Mutating a nanobody against a DUF6455 protein

The target is a DUF6455 domain-containing protein from Hyphomicrobiales: MPNSRLLWATKEELSQRYALMDQMMEAQGVDVLAAIRVDGGLAFIEARAKCRYCQHAGVCRRWLLGDGGRRAADFCPNVAFFRSCPRLDS

The starting binder is a nanobody, numbered sequentially along its chain: QVQLQESGGGLVQAGGSLRLSCAAAGRTSSIFLMGWFRQAPGKEREFVGTMKISDGEPYYADSVKGRFIISRDNAKNTVYLQMNSLKPEDTAVYYCAARPKVSPGGPDKYYWGQGTQVTVSS

The predicted pose of the binder on its target:
């Protein structure tokens, strides 16, 4: 029953995709303010683009809600970027 | 380590209400989500709902949406599940769960309570 999501997004879908990325960073302890400055901001722009067209938004949403059993590394194209970012210490 | 303790389970008639509590102790500042799962006899554990601790935003399974309400206390270390309009199919052991913030790409780790029985008689 699942249909593939089209590669592009409406303005509403884009906003939802960026919110997913922000939540992924929060869930993984990434310092968002520092992340926007990595590589002069270029790395963040690339990460946004990967999330905008990501084929795994449904899996991502379920993972963020606790309704899944997968690691973020199994679906998220931005894990390497998140690993490169400064972390918020608790 | 995070320790979770549920309370508030019991027997209730169909159409009734019940409120579950889950208190978290230990390294509670690391918690990203708290929420509820349930398991009926002979079935797999089922997602009920979660709340993102930082902003209080709840999310519910379709089967309970509109009937169940997740809330939290001011200290953000206790969550509640208000269950209204209960049905016999809501009968299950209810588990509190907490998901901490995780290293990017690292393994997920959940902390679980021991569970509290909810029985809804017809």
């Amino acid at each position: 029953m699942p249909n593939s999501r089209l590669l592009w997004a409406t303005k509403e879908e884009l906003s939802q995709r960026y919110a997913l990325m922000d939540q992924m960073m929060e869930a993984q302890g990434v310092d968002v303010l520092a992340a926007i400055r990595v590589d002069g901001g270029l790395a963040f722009i690339e990460a946004r683009a990967k999330c905008r067209y990501c084929q795994h938004a449904g899996v991502c949403r379920r993972w963020l809600l606790g309704d899944g059993g997968r690691r973020a590394a199994d679906f998220c194209p931005n894990v390497a970027f998140f690993r490169s970012c400064p972390r918020l210490d608790s | 380590q995070v320790q979770l303790q549920e309370s508030g389970g019991g027997l209730v008639q169909a159409g009734g209400s019940l409120r579950l509590s889950c208190a978290a102790a230990g390294r509670t500042s690391s918690i990203f989500l708290m929420g509820w799962f349930r398991q009926a006899p002979g079935k797999e554990r089922e997602f009920v709902g979660t709340m993102k601790i930082s902003d209080g935003e709840p999310y519910y399974a379709d089967s309970v949406k509109g009937r169940f309400i997740i809330s939290r206390d001011n200290a953000k270390n206790t969550v509640y599940l208000q269950m209204n309009s209960l049905k016999p199919e809501d009968t299950a052991v209810y588990y509190c769960a907490a998901r901490p913030k995780v290293s990017p790409g690292g393994p997920d780790k959940y902390y679980w309570g021991q569970g509290t029985q909810v029985t809804v008689s017809s």

Every structure and effect described here comes from computational prediction, not measurement.

What happens when the binder takes p.Phe32His, p.Tyr59Phe, p.Asp108Trp and p.Tyr110Thr together? Its Phe32 rests against target Glu26, Ala27 and Leu64, and its Tyr59 against target Leu65. Its Asp108 and Tyr110 hydrogen-bond to target Trp63 and the Gly66 backbone, respectively. Predicted affinity is lower, so the starting design remains the baseline. No reliable binding arrangement emerges, and no single mutation can be blamed.

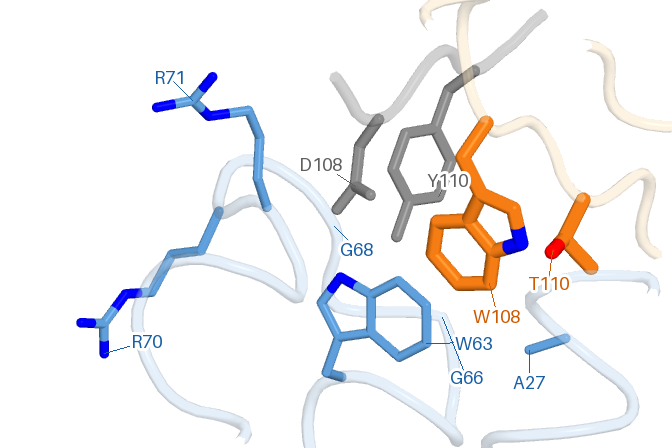
Binder p.Asp108Trp and p.Tyr110Thr near target Trp63 and Gly66, with old side chains gray, new ones orange and target residues blue. Throughout, dashed lines are the polar contacts of just the one model drawn; only those that persist from model to model count as bonds in the text.

How about p.Phe32Gln, p.Val102Asp, p.Pro104Ile and p.Asp108Gly? Alongside binder Phe32 and Asp108, this step replaces two more residues of the CDR3 loop: Val102, which contacts target Ala27 and Trp63, and Pro104, which lies against target Gln28, Phe82 and Arg83. The variant is a poorer predicted binder and is dropped. Its placement is uncertain, perhaps because several nonpolar contacts change at once.

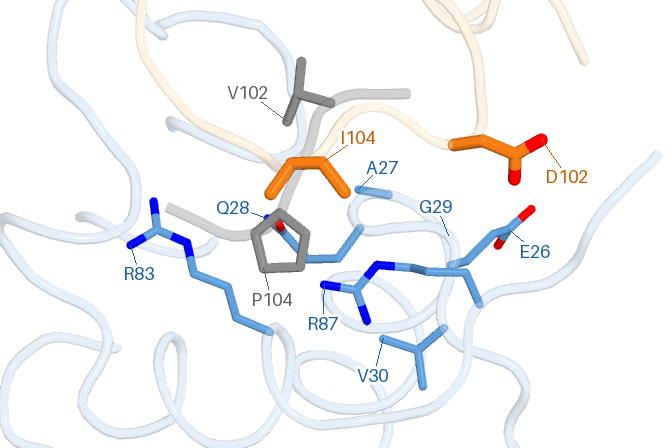
Binder p.Pro104Ile and p.Val102Asp with target Ala27, Gln28 and Arg83.

What does p.Pro104Arg do alone? Besides its packing, this binder proline makes a backbone hydrogen bond to target Arg83. The result is a predicted loss, and proline stays. The new contacts are unresolved, but arginine may be repelled by target Arg83 and Arg87.

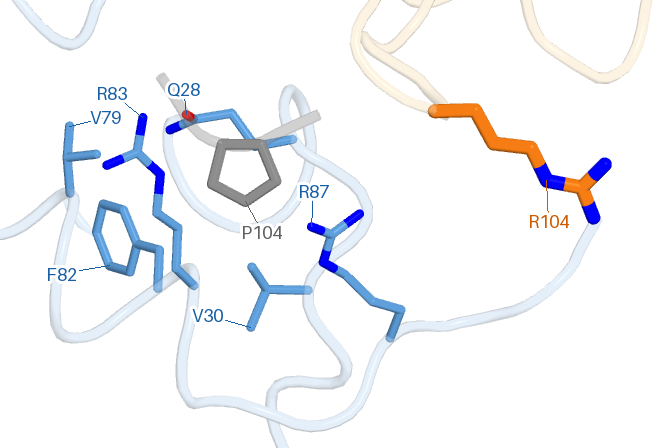
Binder p.Pro104Arg, overlaid on the baseline pose, with target Gln28, Phe82, Arg83 and Arg87.

Where do p.Ser54Ala, p.Tyr59Asn, p.Pro100Ile and p.Tyr110Ile lead? Binder Ser54, in CDR2, hydrogen-bonds to target Glu26, the tyrosines meet target Leu65 and Gly66, and Pro100 grazes target Ala27. This combination is predicted to bind more weakly and is set aside. Removing hydroxyl groups could cost hydrogen bonds, though there is no dependable structure to check.

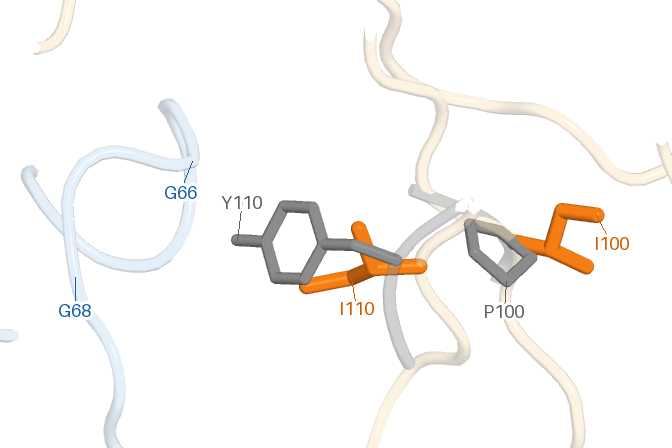
Binder p.Tyr110Ile and p.Pro100Ile, overlaid on the baseline pose, with target Gly66 and Gly68.

What follows from p.Pro107Asp? This CDR3 proline only brushes target Arg71. Predicted affinity is higher, and the variant becomes the baseline. Asp107 finds no lasting partner, but binder Lys101, Val102 and Asp108 gain contacts with target Gly29, Arg87 and Arg71, respectively, while binder Leu33 and Pro104 lose some packing. The loop probably resettles, and a negative charge may suit the nearby target arginines.

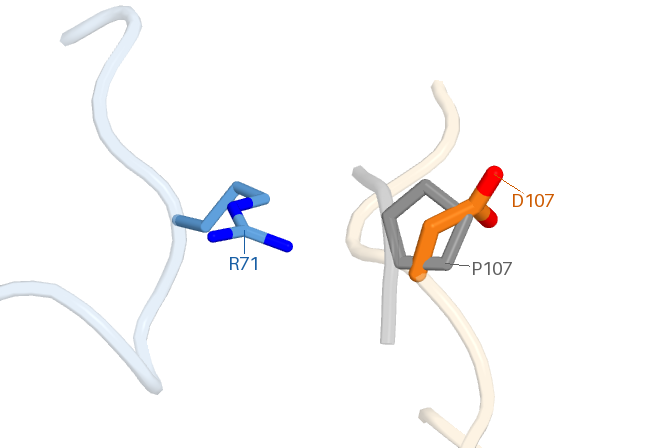
Binder p.Pro107Asp with target Arg71.

How does the new baseline respond to p.Phe32Ser? The CDR1 ring being replaced spans Glu26, Ala27 and Leu64 on the target's helices. A large predicted loss follows, so phenylalanine stays. The variant cannot be placed with confidence, and serine is likely too small and polar to cover that patch.

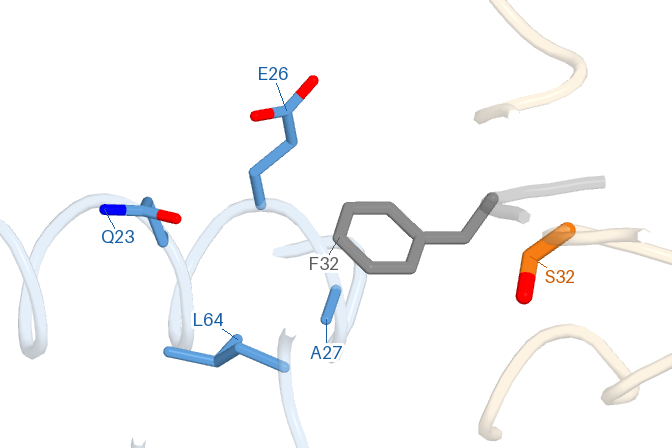
Binder p.Phe32Ser with target Glu26, Ala27 and Leu64.

What about p.Leu33Arg, p.Ser54Arg, p.Pro100Ile and p.Gly105Ala? Binder Ser54 bonds to target Glu26, Leu33 skims target Leu64 through Gly66, Pro100 grazes target Ala27, and Gly105 has no stable partner. Predicted affinity is much lower, and the baseline stands. Two long arginines might crowd the interface, but the complex is too uncertain to tell.

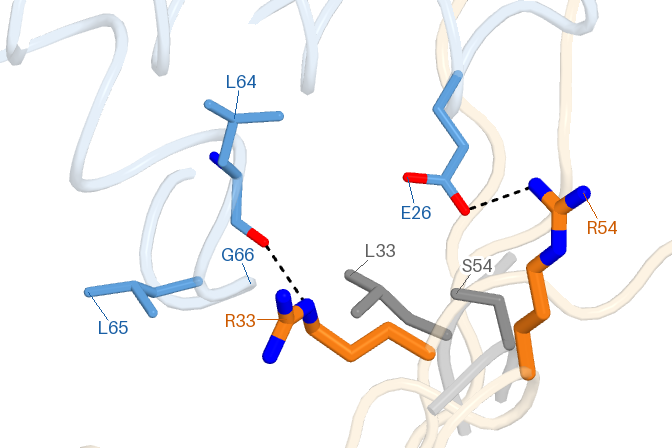
Binder p.Leu33Arg and p.Ser54Arg with target Glu26, Leu64 and Leu65.

Does p.Ser103Thr make a difference? Binder Ser103 sits just within reach of target Arg83 and Arg87. Predicted affinity is essentially unchanged, and serine is retained. Threonine only brushes target Arg87, so its extra methyl group seems to have little to act on.

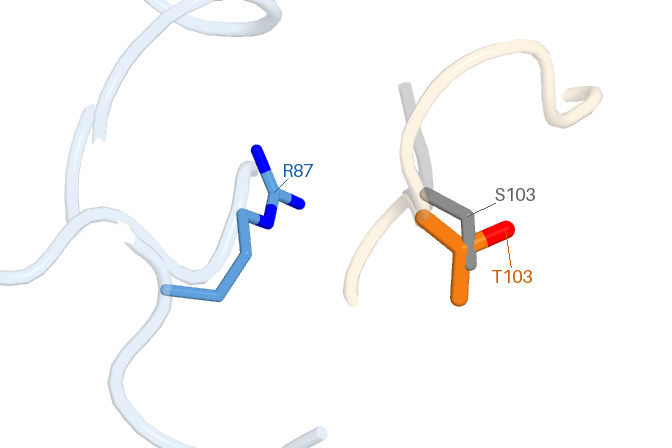
Binder p.Ser103Thr with target Arg87.

And the same swap in CDR2, p.Ser54Thr? Here the serine hydrogen-bonds to target Glu26. The variant is a poorer predicted binder and is not kept. Threonine preserves the bond and binder Leu33 regains target Leu65, but binder Lys101 and Val102 lose their contacts with target Gly29 and Arg87. The local contact does not explain the result, though the branched side chain might shift how the binder sits.

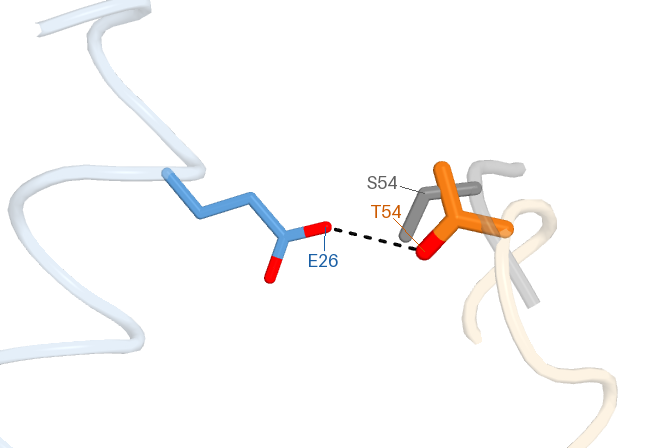
Binder p.Ser54Thr with target Glu26.

What comes of combining p.Phe32Thr, p.Lys52Ser, p.Arg99Glu and p.Pro104Thr? On the binder, Phe32 covers its helical patch, Lys52 forms a salt bridge with target Glu26, Arg99 holds target Trp63, and Pro104 now leans on target Arg87. The design is predicted to bind far more weakly and is discarded. It has no trustworthy pose, and lost packing, the missing salt bridge or the reversed charge could each contribute.

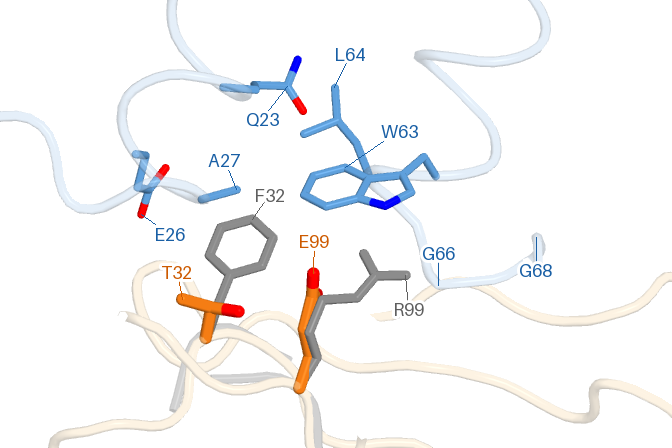
Binder p.Arg99Glu and p.Phe32Thr, overlaid on the baseline pose, with target Glu26, Trp63 and Leu64.

What is the effect of p.Arg99Gln by itself? Binder Arg99 lies against target Trp63 and hydrogen-bonds to its backbone. The predicted loss is large, and arginine remains. The new contacts cannot be established, but glutamine is shorter and uncharged, so it plausibly cannot both cover the tryptophan and reach the backbone.

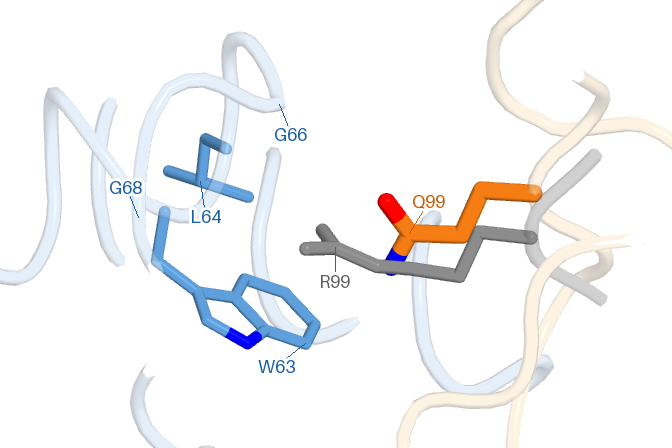
Binder p.Arg99Gln with target Trp63, Gly66 and Gly68.

How do p.Glu57Ser, p.Tyr59Thr, p.Val102Ala and p.Tyr110Ile fare together? Binder Glu57 has no steady partner, Tyr59 touches target Leu65 and Asp67, Val102 meets target Ala27, Gln28 and Arg87, and Tyr110 bonds to the backbone of target Gly66. Predicted affinity is much higher, and all four mutations enter the baseline.

Binder Ser57 stays free, Thr59 keeps target Leu65, Ala102 retains valine's contacts, and Ile110 rests on target Gly66. Binder Leu33 and Phe37 pick up target Leu65 and Gly66, and Asp108 bonds to target Gln28, although binder Phe47 loses contacts. Smaller side chains may allow a closer fit, but the credit cannot be divided. Notably, p.Tyr110Ile was also part of an earlier predicted loss.

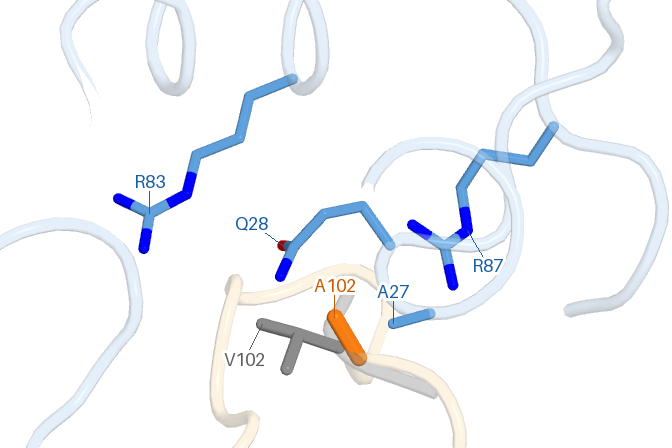
Binder p.Val102Ala with target Ala27, Gln28 and Arg87.

What do p.Phe32Leu, p.Leu33Tyr, p.Lys101Arg and p.Gly106Asp bring? Binder Phe32 occupies its usual patch, Leu33 touches target Leu65, Lys101 touches target Ala27, and the Gly106 backbone bonds to target Arg83. This is a much poorer predicted binder, so the baseline holds. Leu32 misses target Leu64, Tyr33 leaves target Leu65, Arg101 moves to target Gly29, and Asp106 lacks a stable partner. Hydrogen bonds to target Glu26, Gln28 and Arg87 also vanish. Together these losses apparently outweigh additions such as a salt bridge from binder Asp107 to target Arg83.

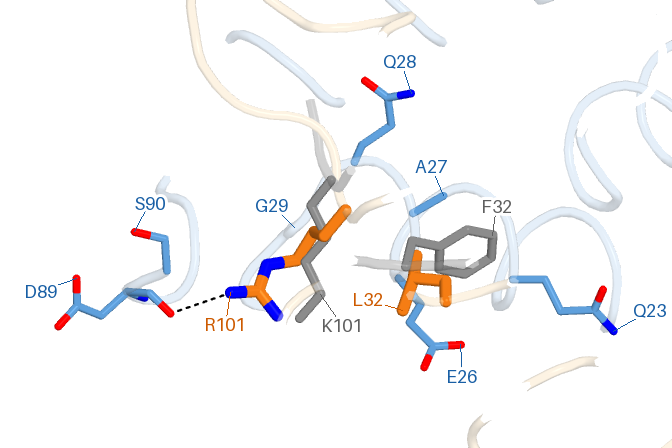
Binder p.Lys101Arg and p.Phe32Leu with target Glu26, Ala27 and Gly29.

How does p.Pro104Arg behave on this baseline? The proline now makes only glancing contact with target Arg87. Predicted affinity is far lower, and the mutation is again left out, with no convincing pose. So light a contact hardly explains the effect, which suggests that loop shape or charge repulsion matters here.

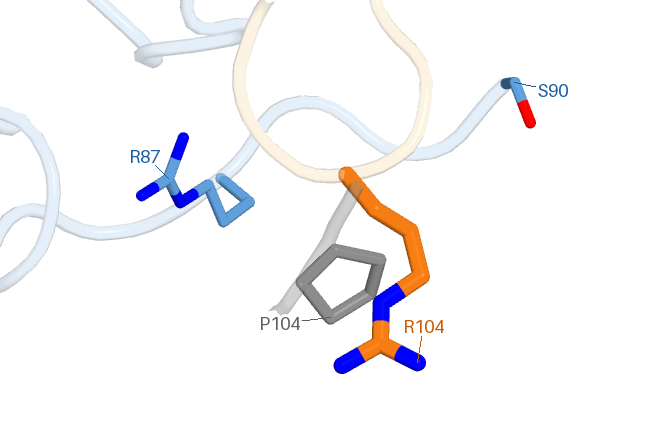
Binder p.Pro104Arg with target Arg87 and Ser90.

What happens with p.Leu33Val? This CDR1 leucine sits against target Leu65. The variant is predicted to bind more tightly and becomes the baseline. Valine keeps that contact, while binder Phe47 regains target Asp67 and binder Arg99 bonds to the backbone of target Gly68. A shorter hydrophobic side chain may let this target loop settle closer.

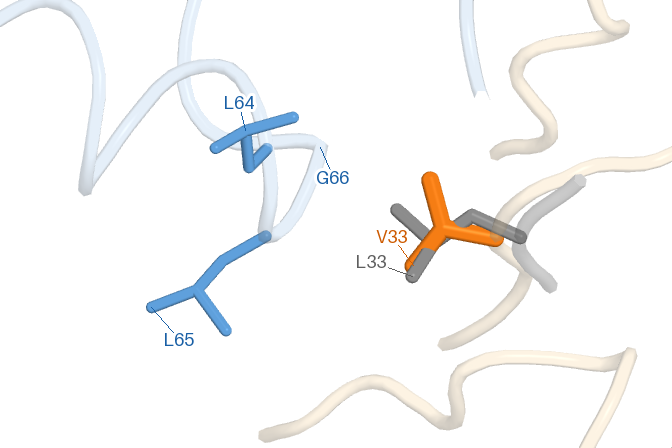
Binder p.Leu33Val with target Leu64, Leu65 and Gly66.

Where do p.Thr59Ser, p.Pro104Tyr, p.Asp108Tyr and p.Ile110Thr take the design? Binder Thr59, Pro104 and Ile110 rest on target Leu65, Arg87 and Gly66, respectively, while Asp108 engages target Gln28, Trp63, Arg71 and Ala72. The step gives a large predicted loss and is not adopted. The bound arrangement is unclear, but bulky tyrosines may disrupt the fit of CDR3.

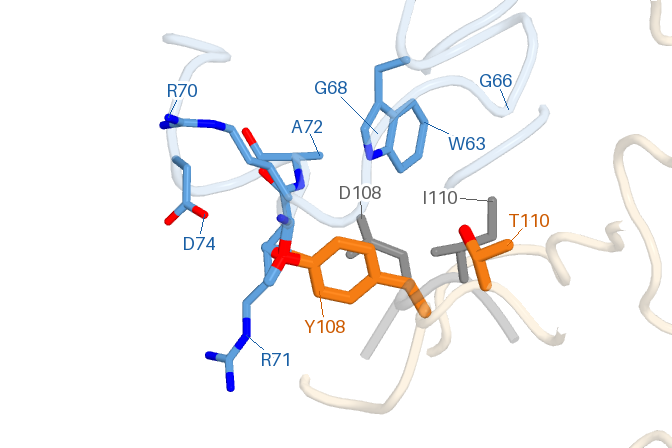
Binder p.Asp108Tyr and p.Ile110Thr with target Trp63, Gly66, Arg71 and Ala72.

The best design, a far better predicted binder than the start, carries p.Leu33Val, p.Glu57Ser, p.Tyr59Thr, p.Val102Ala, p.Pro107Asp and p.Tyr110Ile: QVQLQESGGGLVQAGGSLRLSCAAAGRTSSIFVMGWFRQAPGKEREFVGTMKISDGSPTYADSVKGRFIISRDNAKNTVYLQMNSLKPEDTAVYYCAARPKASPGGDDKIYWGQGTQVTVSS

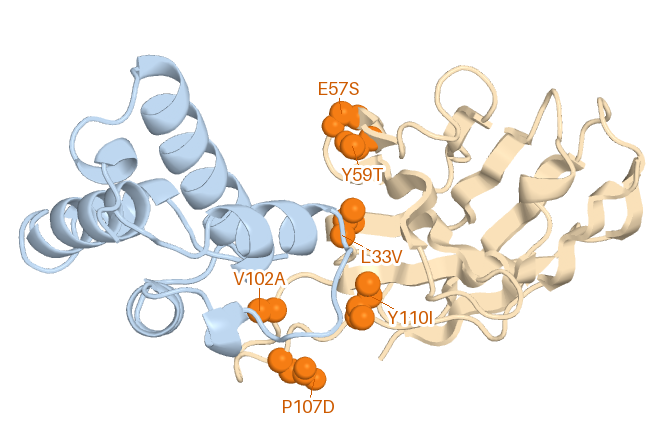
The whole final complex, with the target pale blue, the binder pale orange and side chains that differ from the start as orange spheres.

For this target, the predictions favor an aromatic ring at binder position 32, over target Glu26, Ala27 and Leu64, along with a long, positive Arg99 against target Trp63 and a proline at binder position 104. Single mutations support each of these. The modelled interface also uses binder Lys52 and Ser54 to hold target Glu26, and binder Asp108 to link target Gln28 and Ala72, though Lys52 and Asp108 are never changed alone.

Around these anchors, the predictions favor compact side chains: valine at binder position 33 against target Leu65 and, as a group with Ser57, the binder's Thr59, Ala102 and Ile110. They also prefer aspartate to proline at binder position 107. They argue against shrinking binder Phe32 to a polar residue, neutralizing Arg99, branching Ser54 or placing arginine at position 104, beside the target's own arginines.